Scientist: The target is a glutathione S-transferase from a flowering plant (Mesangiospermae): MATSDLKLLGTWACPYVNRAELALKVKSIEYEFIEDIPYQKSELLLKYNPVHKKIPVLIHGDRPVCESLIIVQYIDDAWATGPSILPSDPYDRALSRFWVAYIDDKWFPTMKQLETASGDEERATVVGKVLEGFALLEEAFVKCSKGKAFFGGDNVGYLDIALGCFLGWVKVAEIIGGGKLLDESKFPGLAGWAERFLSHDVAKDILPDAMKILEFFGKVQAARAAAAATTAAE

The starting nanobody is: EVQLVESGGRLVRTGGSLRLSCAASGSISSILAVGWFRQAPGKEREVVALILTVSGTTRHADFVKGRFTISRDNAKNTVYLQMNSLKPEDTAVYYCAAMVKIVLFDYWGQGTQVTVSS

Computed backbone of the complex, before any changes:
């Protein structure tokens, strides 16, 4: 049985949706995945997230939970039996939340600047900022992992899920740019972690590889271009 | 600014072959990847193949694997789509597009019609 009372509204290539999927997988929770499509997407999305009008949306019963990290914490709270996602120690919890806020507020916006960077000089400047972020996250990994395999220690935890869902996008940037960003010679802890995380049972069948991500965006851009051409012709 | 011009689309018989060309001009040094896309009547536009500028790495959609090959001639700033073993379902307008910013196909050609007859 795929679901009884739990639905996740999203798109398989979205890293924020992937965060919810990984949290559900950590808890071994069955659910129905509702792929974003024109008619159902507009009506259902507006019904359950009229404020931000964004995926992911976790629908538990008829009650929506919105925002990827809120969803992850809700899953951890609502299914407290089994593997925990957030650390139990208050200080470790605070540190995990701190680094996740850094990732979403500072680091990933810098990564996204590669999408708009044009020419060698601008791209090199943005790459430099991305690498400064990796240096900070390398230090965070050493501190938070305490010599273990993951940020969460022996198990995949909150910070692992928050960062790890962007690894495919890091790889896309490396492939397109022809060079490494997450370089094991500079960031050995983080690079080793990334390899372990991507091969982990929680992640390996959920997180898309870089070429799948590129194919998905080609399809989205093709659909946008087709829609724009039709509208202009009218 | 990048301009793309497709050429080579025409009527061919089932089992035939055809080579499409996508000539790039303008700010071509900024191009990170070139893709071939197609749109059949009443269907959504879909990716056919991609080629990355720096590495030359290619990717082909599963529905054309083994039949179509994307390639590049750097001297002519032209990307090709070699189409072999053509089927009626390959009938579509074929577009090339350039990626200048990561995962954004910002520049598109006008399209070239390929028609495969029984």
């Amino acid at each position: 049985m795929a679901t009884s009372d739990l639905k996740l509204l999203g798109t398989w290539a979205c890293p924020y949706v992937n965060r919810a999927e990984l949290a559900l997988k950590v808890k071994s929770i069955e659910y129905e995945f509702i792929e974003d499509i024109p008619y159902q997407k507009s009506e259902l999305l507006l019904k359950y997230n009229p404020v931000h009008k964004k995926i992911p949306v976790l629908i538990h019963g008829d009650r929506p939970v919105c925002e990827s990290l809120i969803i992850v914490q809700y899953i951890d709270d609502a299914w407290a039996t089994g593997p925990s996602i957030l650390p139990s120690d208050p200080y470790d919890r605070a540190l995990s939340r701190f680094w996740v806020a850094y990732i979403d507020d500072k680091w990933f916006p810098t990564m996204k600047q590669l999408e708009t960077a044009s020419g060698d000089e601008e791209r090199a400047t943005v790459v430099g900022k991305v690498l400064e972020g990796f240096a900070l996250l390398e230090e965070a990994f050493v501190k938070c992992s305490k010599g273990k395999a993951f940020f969460g220690g022996d198990n995949v935890g909150y910070l692992d899920i928050a960062l790890g869902c962007f690894l495919g996008w890091v790889k896309v940037a490396e492939i397109i740019g022809g060079g490494k960003l997450l370089d094991e010679s500079k960031f050995p802890g983080l690079a080793g972690w990334a390899e372990r995380f991507l091969s982990h049972d929680v992640a390996k069948d959920i997180l898309p590889d870089a070429m799948k991500i590129l194919e998905f965006f080609g399809k989205v851009q093709a659909a946008r271009a087709a829609a724009a051409a039709t509208t202009a012709a009218e | 600014e990048v301009q793309l011009v497709e050429s080579g689309g025409r009527l061919v018989r089932t089992g035939g072959s055809l080579r499409l060309s996508c000539a790039a001009s303008g700010s071509i040094s900024s191009i990170l990847a070139v893709g071939w896309f197609r749109q059949a009547p009443g269907k959504e536009r879909e990716v056919v193949a991609l080629i990355l500028t720096v590495s030359g790495t290619t990717r082909h959609a599963d529905f054309v694997k083994g039949r179509f090959t994307i390639s590049r001639d750097n001297a002519k700033n032209t990307v090709y789509l070699q189409m072999n073993s053509l089927k009626p379902e390959d009938t579509a307008v074929y577009y090339c597009a350039a990626m200048v910013k990561i995962v954004l196909f910002d520049y598109w050609g006008q399209g070239t019609q390929v028609t495969v007859s029984s």

Colleague: Every structure and effect on binding here is a computer prediction, with nothing measured.

Scientist: Numbering sequentially along each chain, what does F105V in the nanobody's CDR3 do?

Colleague: The start has no reliable placement on the target, so Phe105 has no assignable partners. With the smaller valine, it is expected to be a weaker binder. The mutant's placement is also uncertain, leaving the loss unexplained.

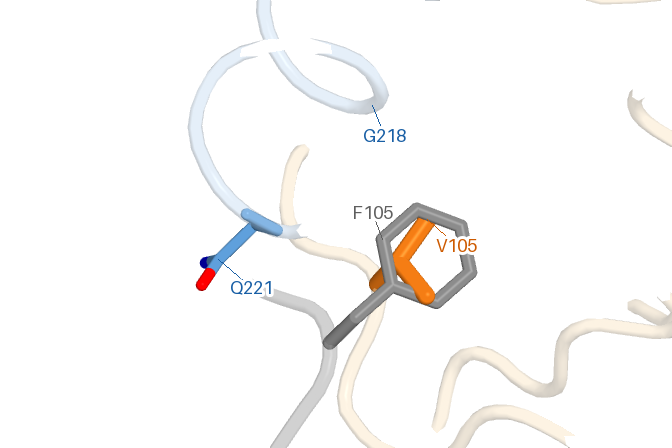
F105V beside target Gly218 and Gln221, with the old side chain gray, the new one orange and target residues blue. In every panel, a dashed line is a polar contact in that particular model; the text goes by what most predictions agree on, which may be fewer bonds.

Scientist: What about a small polar residue there, F105S?

Colleague: Again we expect a weaker binder than the start, with no dependable contacts to interpret.

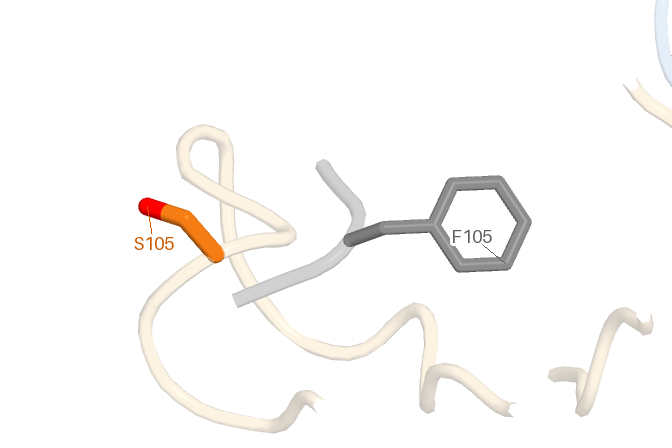
F105S, with no target residue near enough to draw.

Scientist: And F105L, which keeps more hydrophobic bulk?

Colleague: It too is expected to be a weaker binder, still without a settled position. Together, these mutations suggest that the aromatic ring supplies something beyond hydrophobicity.

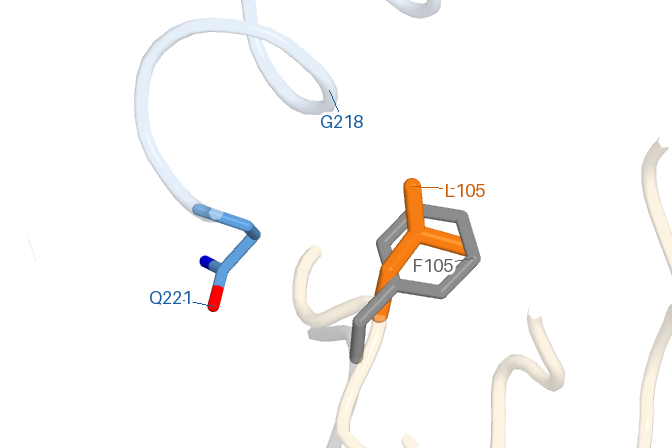
F105L with target Gly218 and Gln221.

Scientist: Suppose CDR3 takes both V100W and F105D?

Colleague: Adding a large ring at one position and swapping a ring for an acid at the other is expected to give a weaker binder. Neither structure is trustworthy enough to apportion blame.

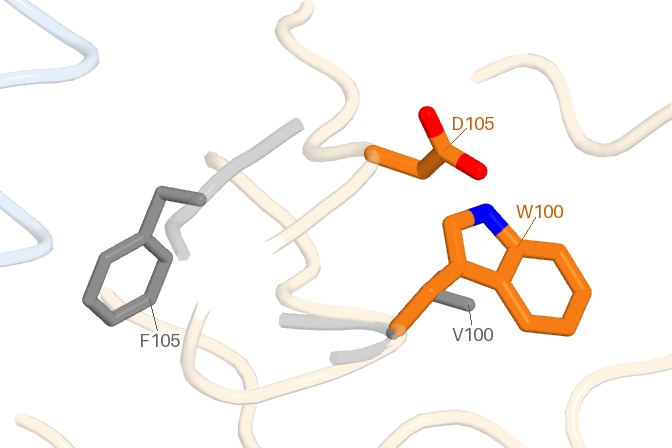
V100W and F105D, with no target residue within drawing range.

Scientist: How about R59D in CDR2 with V100L in CDR3?

Colleague: That reverses a charge and enlarges a hydrophobic side chain. The prediction is a weaker binder, with no clear pose to show why.

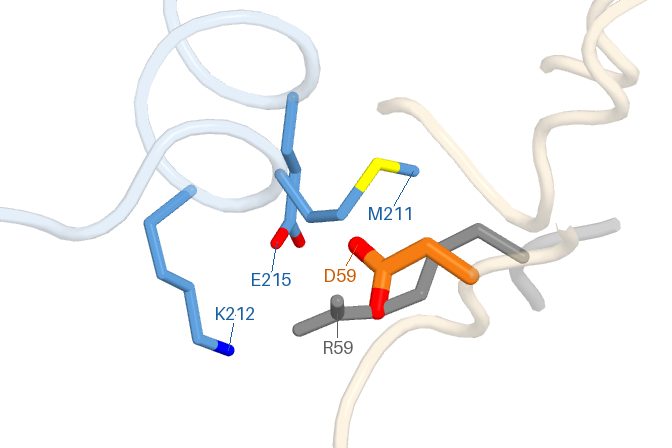
R59D with target Met211, Lys212 and Glu215.

Scientist: What if V103A and L104R trim one CDR3 residue and charge its neighbor?

Colleague: This mutant is expected to bind about as well as the start. Its placement stays uncertain, and the mutations could be individually neutral or cancel out.

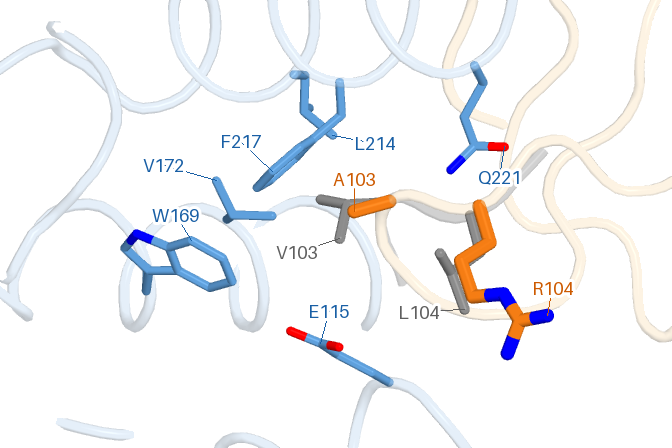
V103A and L104R with target Glu115, Trp169, Phe217 and Gln221.

Scientist: And R59N together with F105S?

Colleague: Expect a weaker binder, again without reliable contacts. F105S is unfavorable alone, so this says little about asparagine at 59.

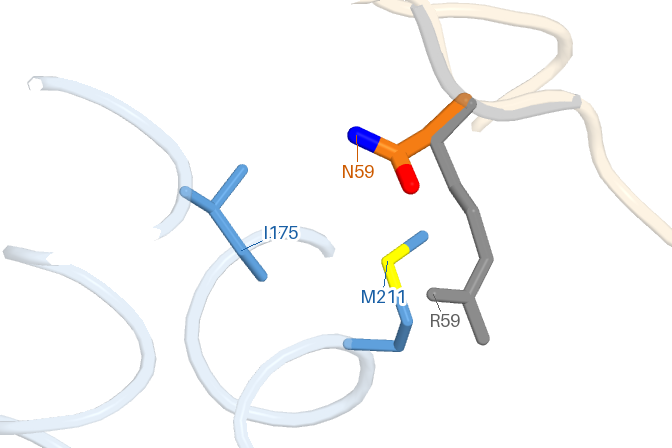
R59N with target Ile175 and Met211.

Scientist: What does reversing a CDR3 charge with K101E do?

Colleague: It is expected to make a weaker binder. The position may prefer positive charge, though there is no firm pose to check that against.

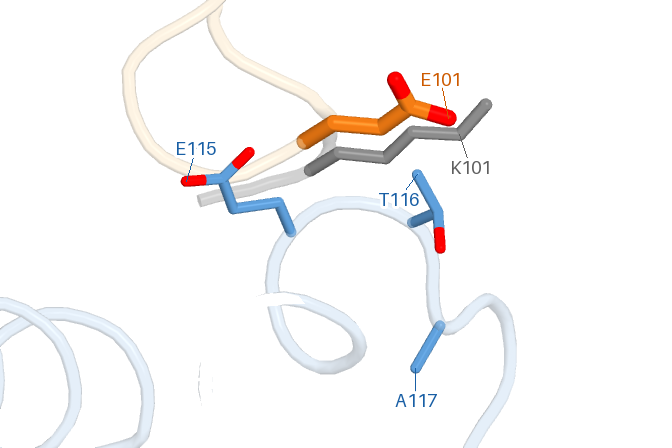
K101E with target Glu115, Thr116 and Ala117.

Scientist: Then a neutral replacement, K101Q, along with L32Y in CDR1?

Colleague: This pair is also expected to be a weaker binder, so the start remains the incumbent. The uncertain geometry cannot separate the lost charge from the added ring.

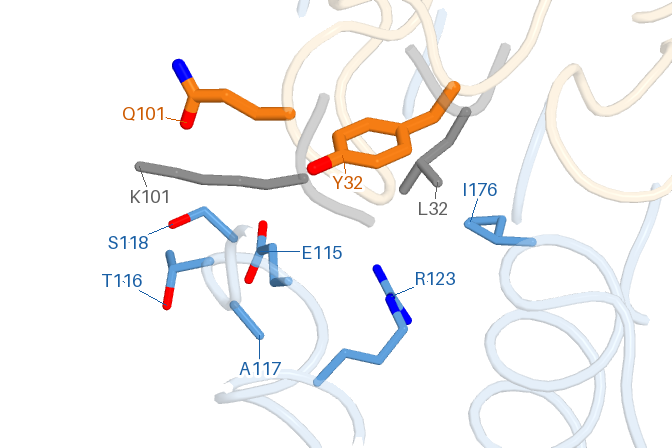
L32Y and K101Q with target Glu115, Thr116, Arg123 and Ile176.

Scientist: What happens with L52I in CDR2?

Colleague: Leu52 has no assignable partners in the start. The mutant is expected to be a far stronger binder and becomes the incumbent. The nanobody now has a well-defined pose, with Ile52 against Ile175 and Ile176 on a target helix. Isoleucine is the same size as leucine but branches nearer the backbone, at the beta carbon. That shape may steady CDR2 and fit this hydrophobic patch better.

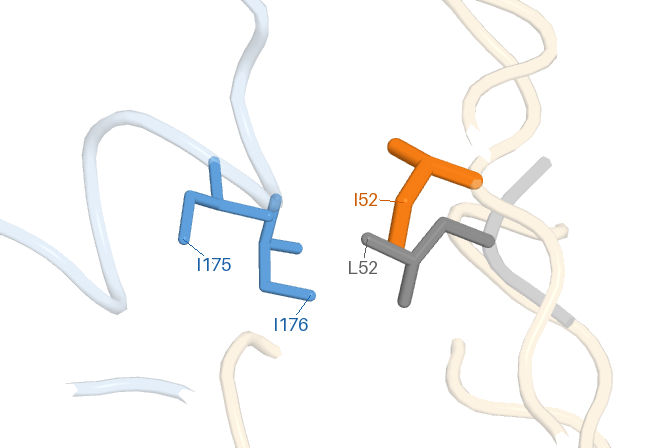
L52I with target Ile175 and Ile176.

Scientist: Carrying Ile52 forward, what about K101S?

Colleague: In the incumbent, Lys101 rests against target Glu115 and Thr116. Serine is expected to give a weaker binder. It still touches Glu115 and hydrogen-bonds to its backbone, while binder Ile102 picks up target Ala173, but the Thr116 contact goes. Lysine's reach and positive charge probably suit this acidic neighborhood, which would also fit K101E.

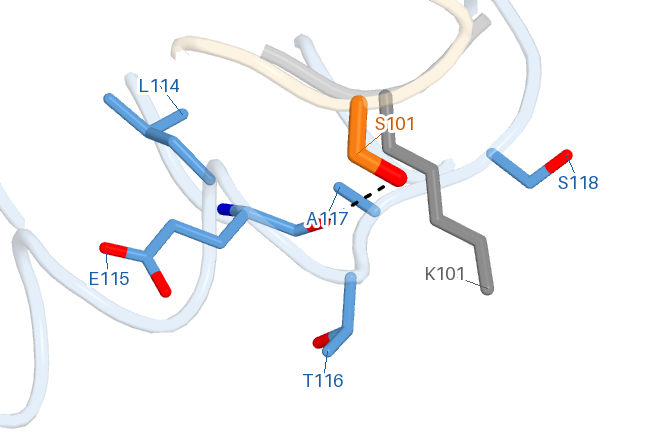
K101S with target Leu114, Glu115 and Thr116.

Scientist: And V103K, further along CDR3?

Colleague: Val103 sits against target Glu115, Trp169 and Phe217. With lysine, we expect a much stronger binder, and this becomes the incumbent. Lys103 keeps those partners and adds a salt bridge to Glu115. Its hydrocarbon stem likely preserves packing on the aromatic rings while its charged tip satisfies the acid.

Other shifts may contribute. Binder Arg59 gains a salt bridge to target Glu215 and binder Phe105 meets target Gln221, while binder Lys101 and Leu104 lose their packing against Glu115.

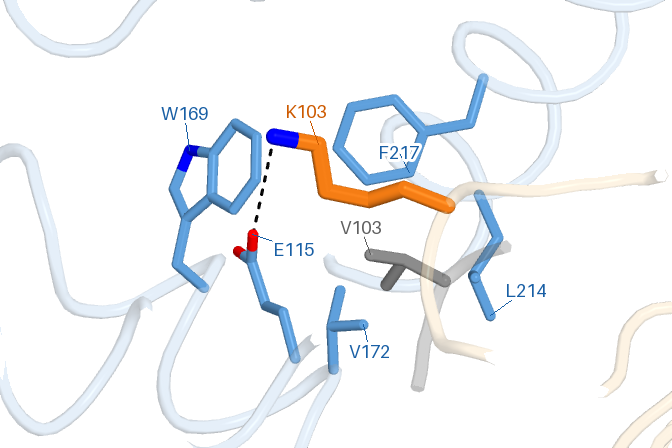
V103K with target Glu115, Trp169 and Phe217.

Scientist: On that background, what do A33V in CDR1 and T57R in CDR2 do?

Colleague: Ala33 makes no consistent target contact, and Thr57 touches target Met211. The double mutant is expected to be a stronger binder, so both mutations are kept. Val33 reaches target Ile176, Arg57 stays on Met211, and binder Ile52 adds target Leu214. Fuller coverage of the hydrophobic patch is a plausible reason, but neither mutation can be credited alone.

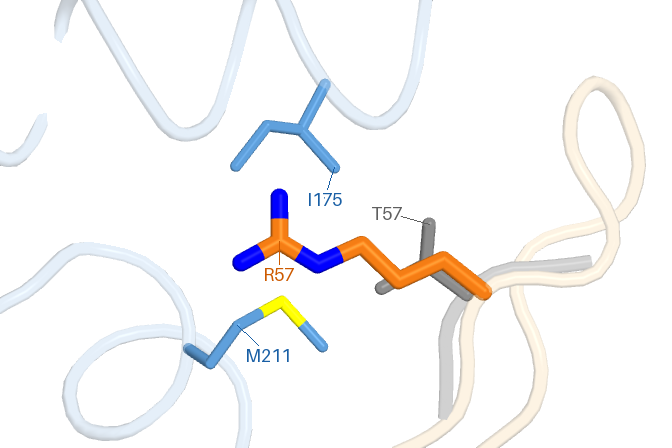
T57R with target Ile175 and Met211.

Scientist: What about a large ring in CDR2, V54W?

Colleague: Val54 lies against Gly178 in a target loop. The mutant is expected to be a comparable binder, and the incumbent stays. Trp54 keeps that contact and hydrogen-bonds to the backbone of target Ile175 and Ile176. Those bonds may only repay the cost of displacing water.

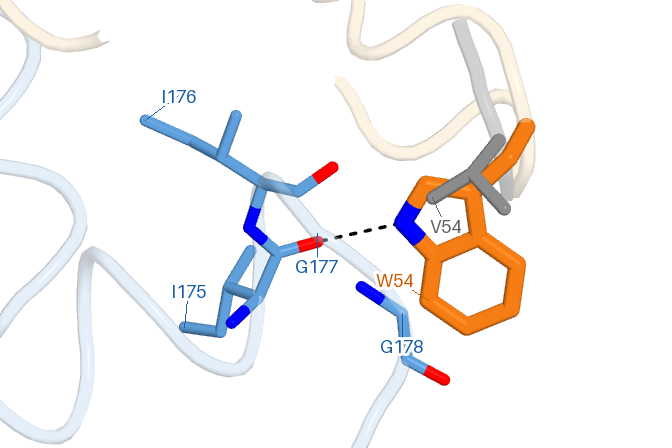
V54W with target Ile175, Ile176, Gly177 and Gly178.

Scientist: How does I52F combined with K101M fare?

Colleague: Ile52 now nestles among target Ile175, Met211 and Leu214, while Lys101 only grazes target Glu115 and Thr116. A far weaker binder is expected, and the pose becomes unreliable. Phenylalanine may be too bulky for that spot, although losing the lysine could also matter.

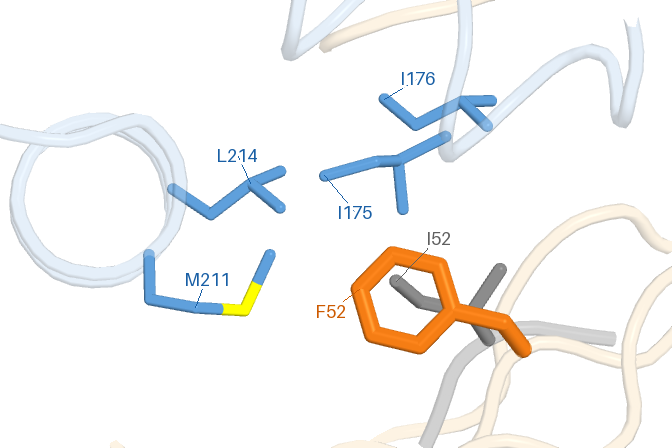
I52F with target Ile175, Ile176, Met211 and Leu214.

Scientist: And I52R alone?

Colleague: Replacing the same hydrophobic contact with arginine is expected to make a much weaker binder than the incumbent. No dependable placement survives. A long, charged side chain is probably hard to bury among those nonpolar residues.

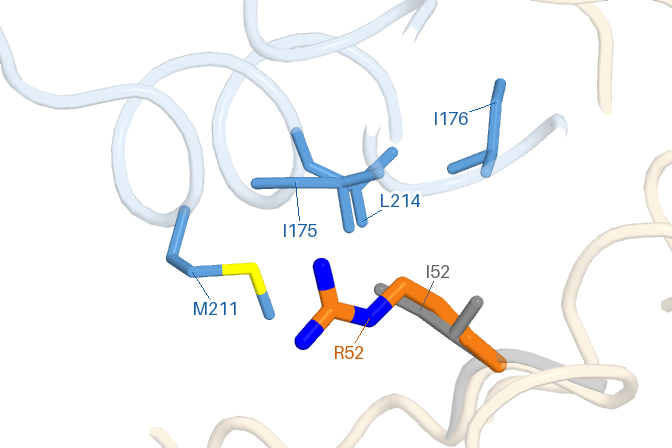
I52R with target Ile175, Ile176, Met211 and Leu214.

Scientist: What if I52V shortens that side chain?

Colleague: This takes a carbon from the residue touching target Ile175, Met211 and Leu214. We expect a binder of similar strength, so Ile52 stays. Val52 keeps only Ile175, while binder Leu50 gains target Glu215 and binder Arg45 loses target Ala225. Valine shares isoleucine's beta branch and leucine lacks it, suggesting that shape matters more here than the extent of contact.

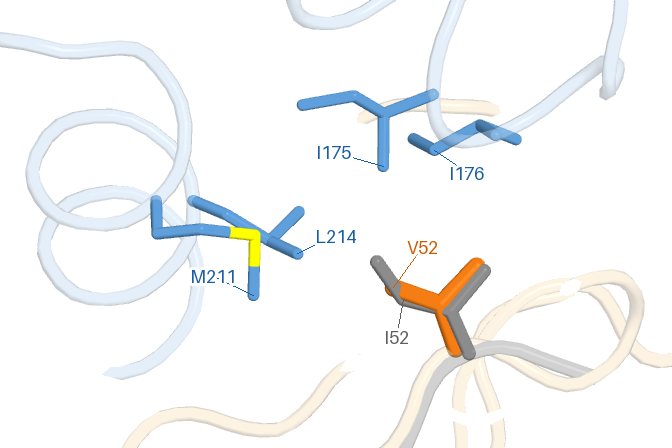
I52V with target Ile175, Ile176, Met211 and Leu214.

Scientist: Which design ranks highest overall?

Colleague: The one carrying A33V, L52I, T57R and V103K. It has a confidently modelled interface and is expected to be a far stronger binder than the start.

Its sequence is: EVQLVESGGRLVRTGGSLRLSCAASGSISSILVVGWFRQAPGKEREVVALIITVSGRTRHADFVKGRFTISRDNAKNTVYLQMNSLKPEDTAVYYCAAMVKIKLFDYWGQGTQVTVSS

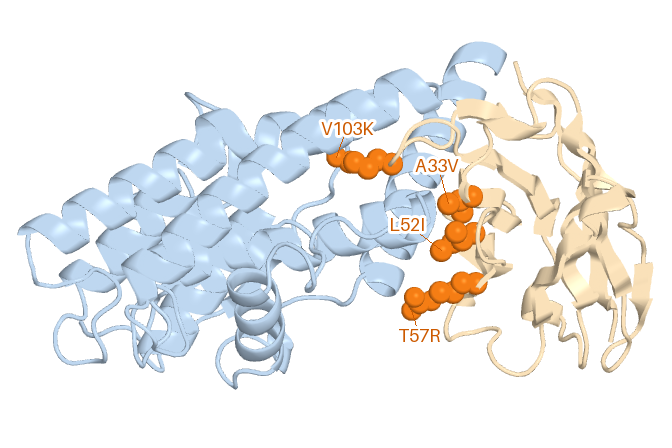
The final complex, with the target pale blue, the binder pale orange and side chains that differ from the start as orange spheres.

Scientist: So what does this target want from a binder?

Colleague: The predictions favor compact hydrophobic packing on its helices, with positive charges reaching nearby acids. Binder position 52 suits a beta-branched residue, isoleucine or valine, facing target Ile175, with binder Leu32 and Val33 covering target Ile176. Position 103 suits lysine, which lies along target Trp169 and Phe217 and pairs with Glu115. Position 105 favors phenylalanine, which ends up against target Gly218 and Gln221, although its substitutions all come from the poorly placed start.

Around these, binder Arg59 and Asp106 form salt bridges with target Glu215 and Arg224, respectively. Framework residues Phe37, Arg45, Val47 and Trp108 line the target helix from Glu215 to Ala226, though no mutant tests them.

The predictions argue against leucine, arginine and probably phenylalanine at 52, smaller nonaromatic residues at 105, and serine or glutamate at 101. Extra hydrogen bonds, as with tryptophan at 54, need not improve predicted binding.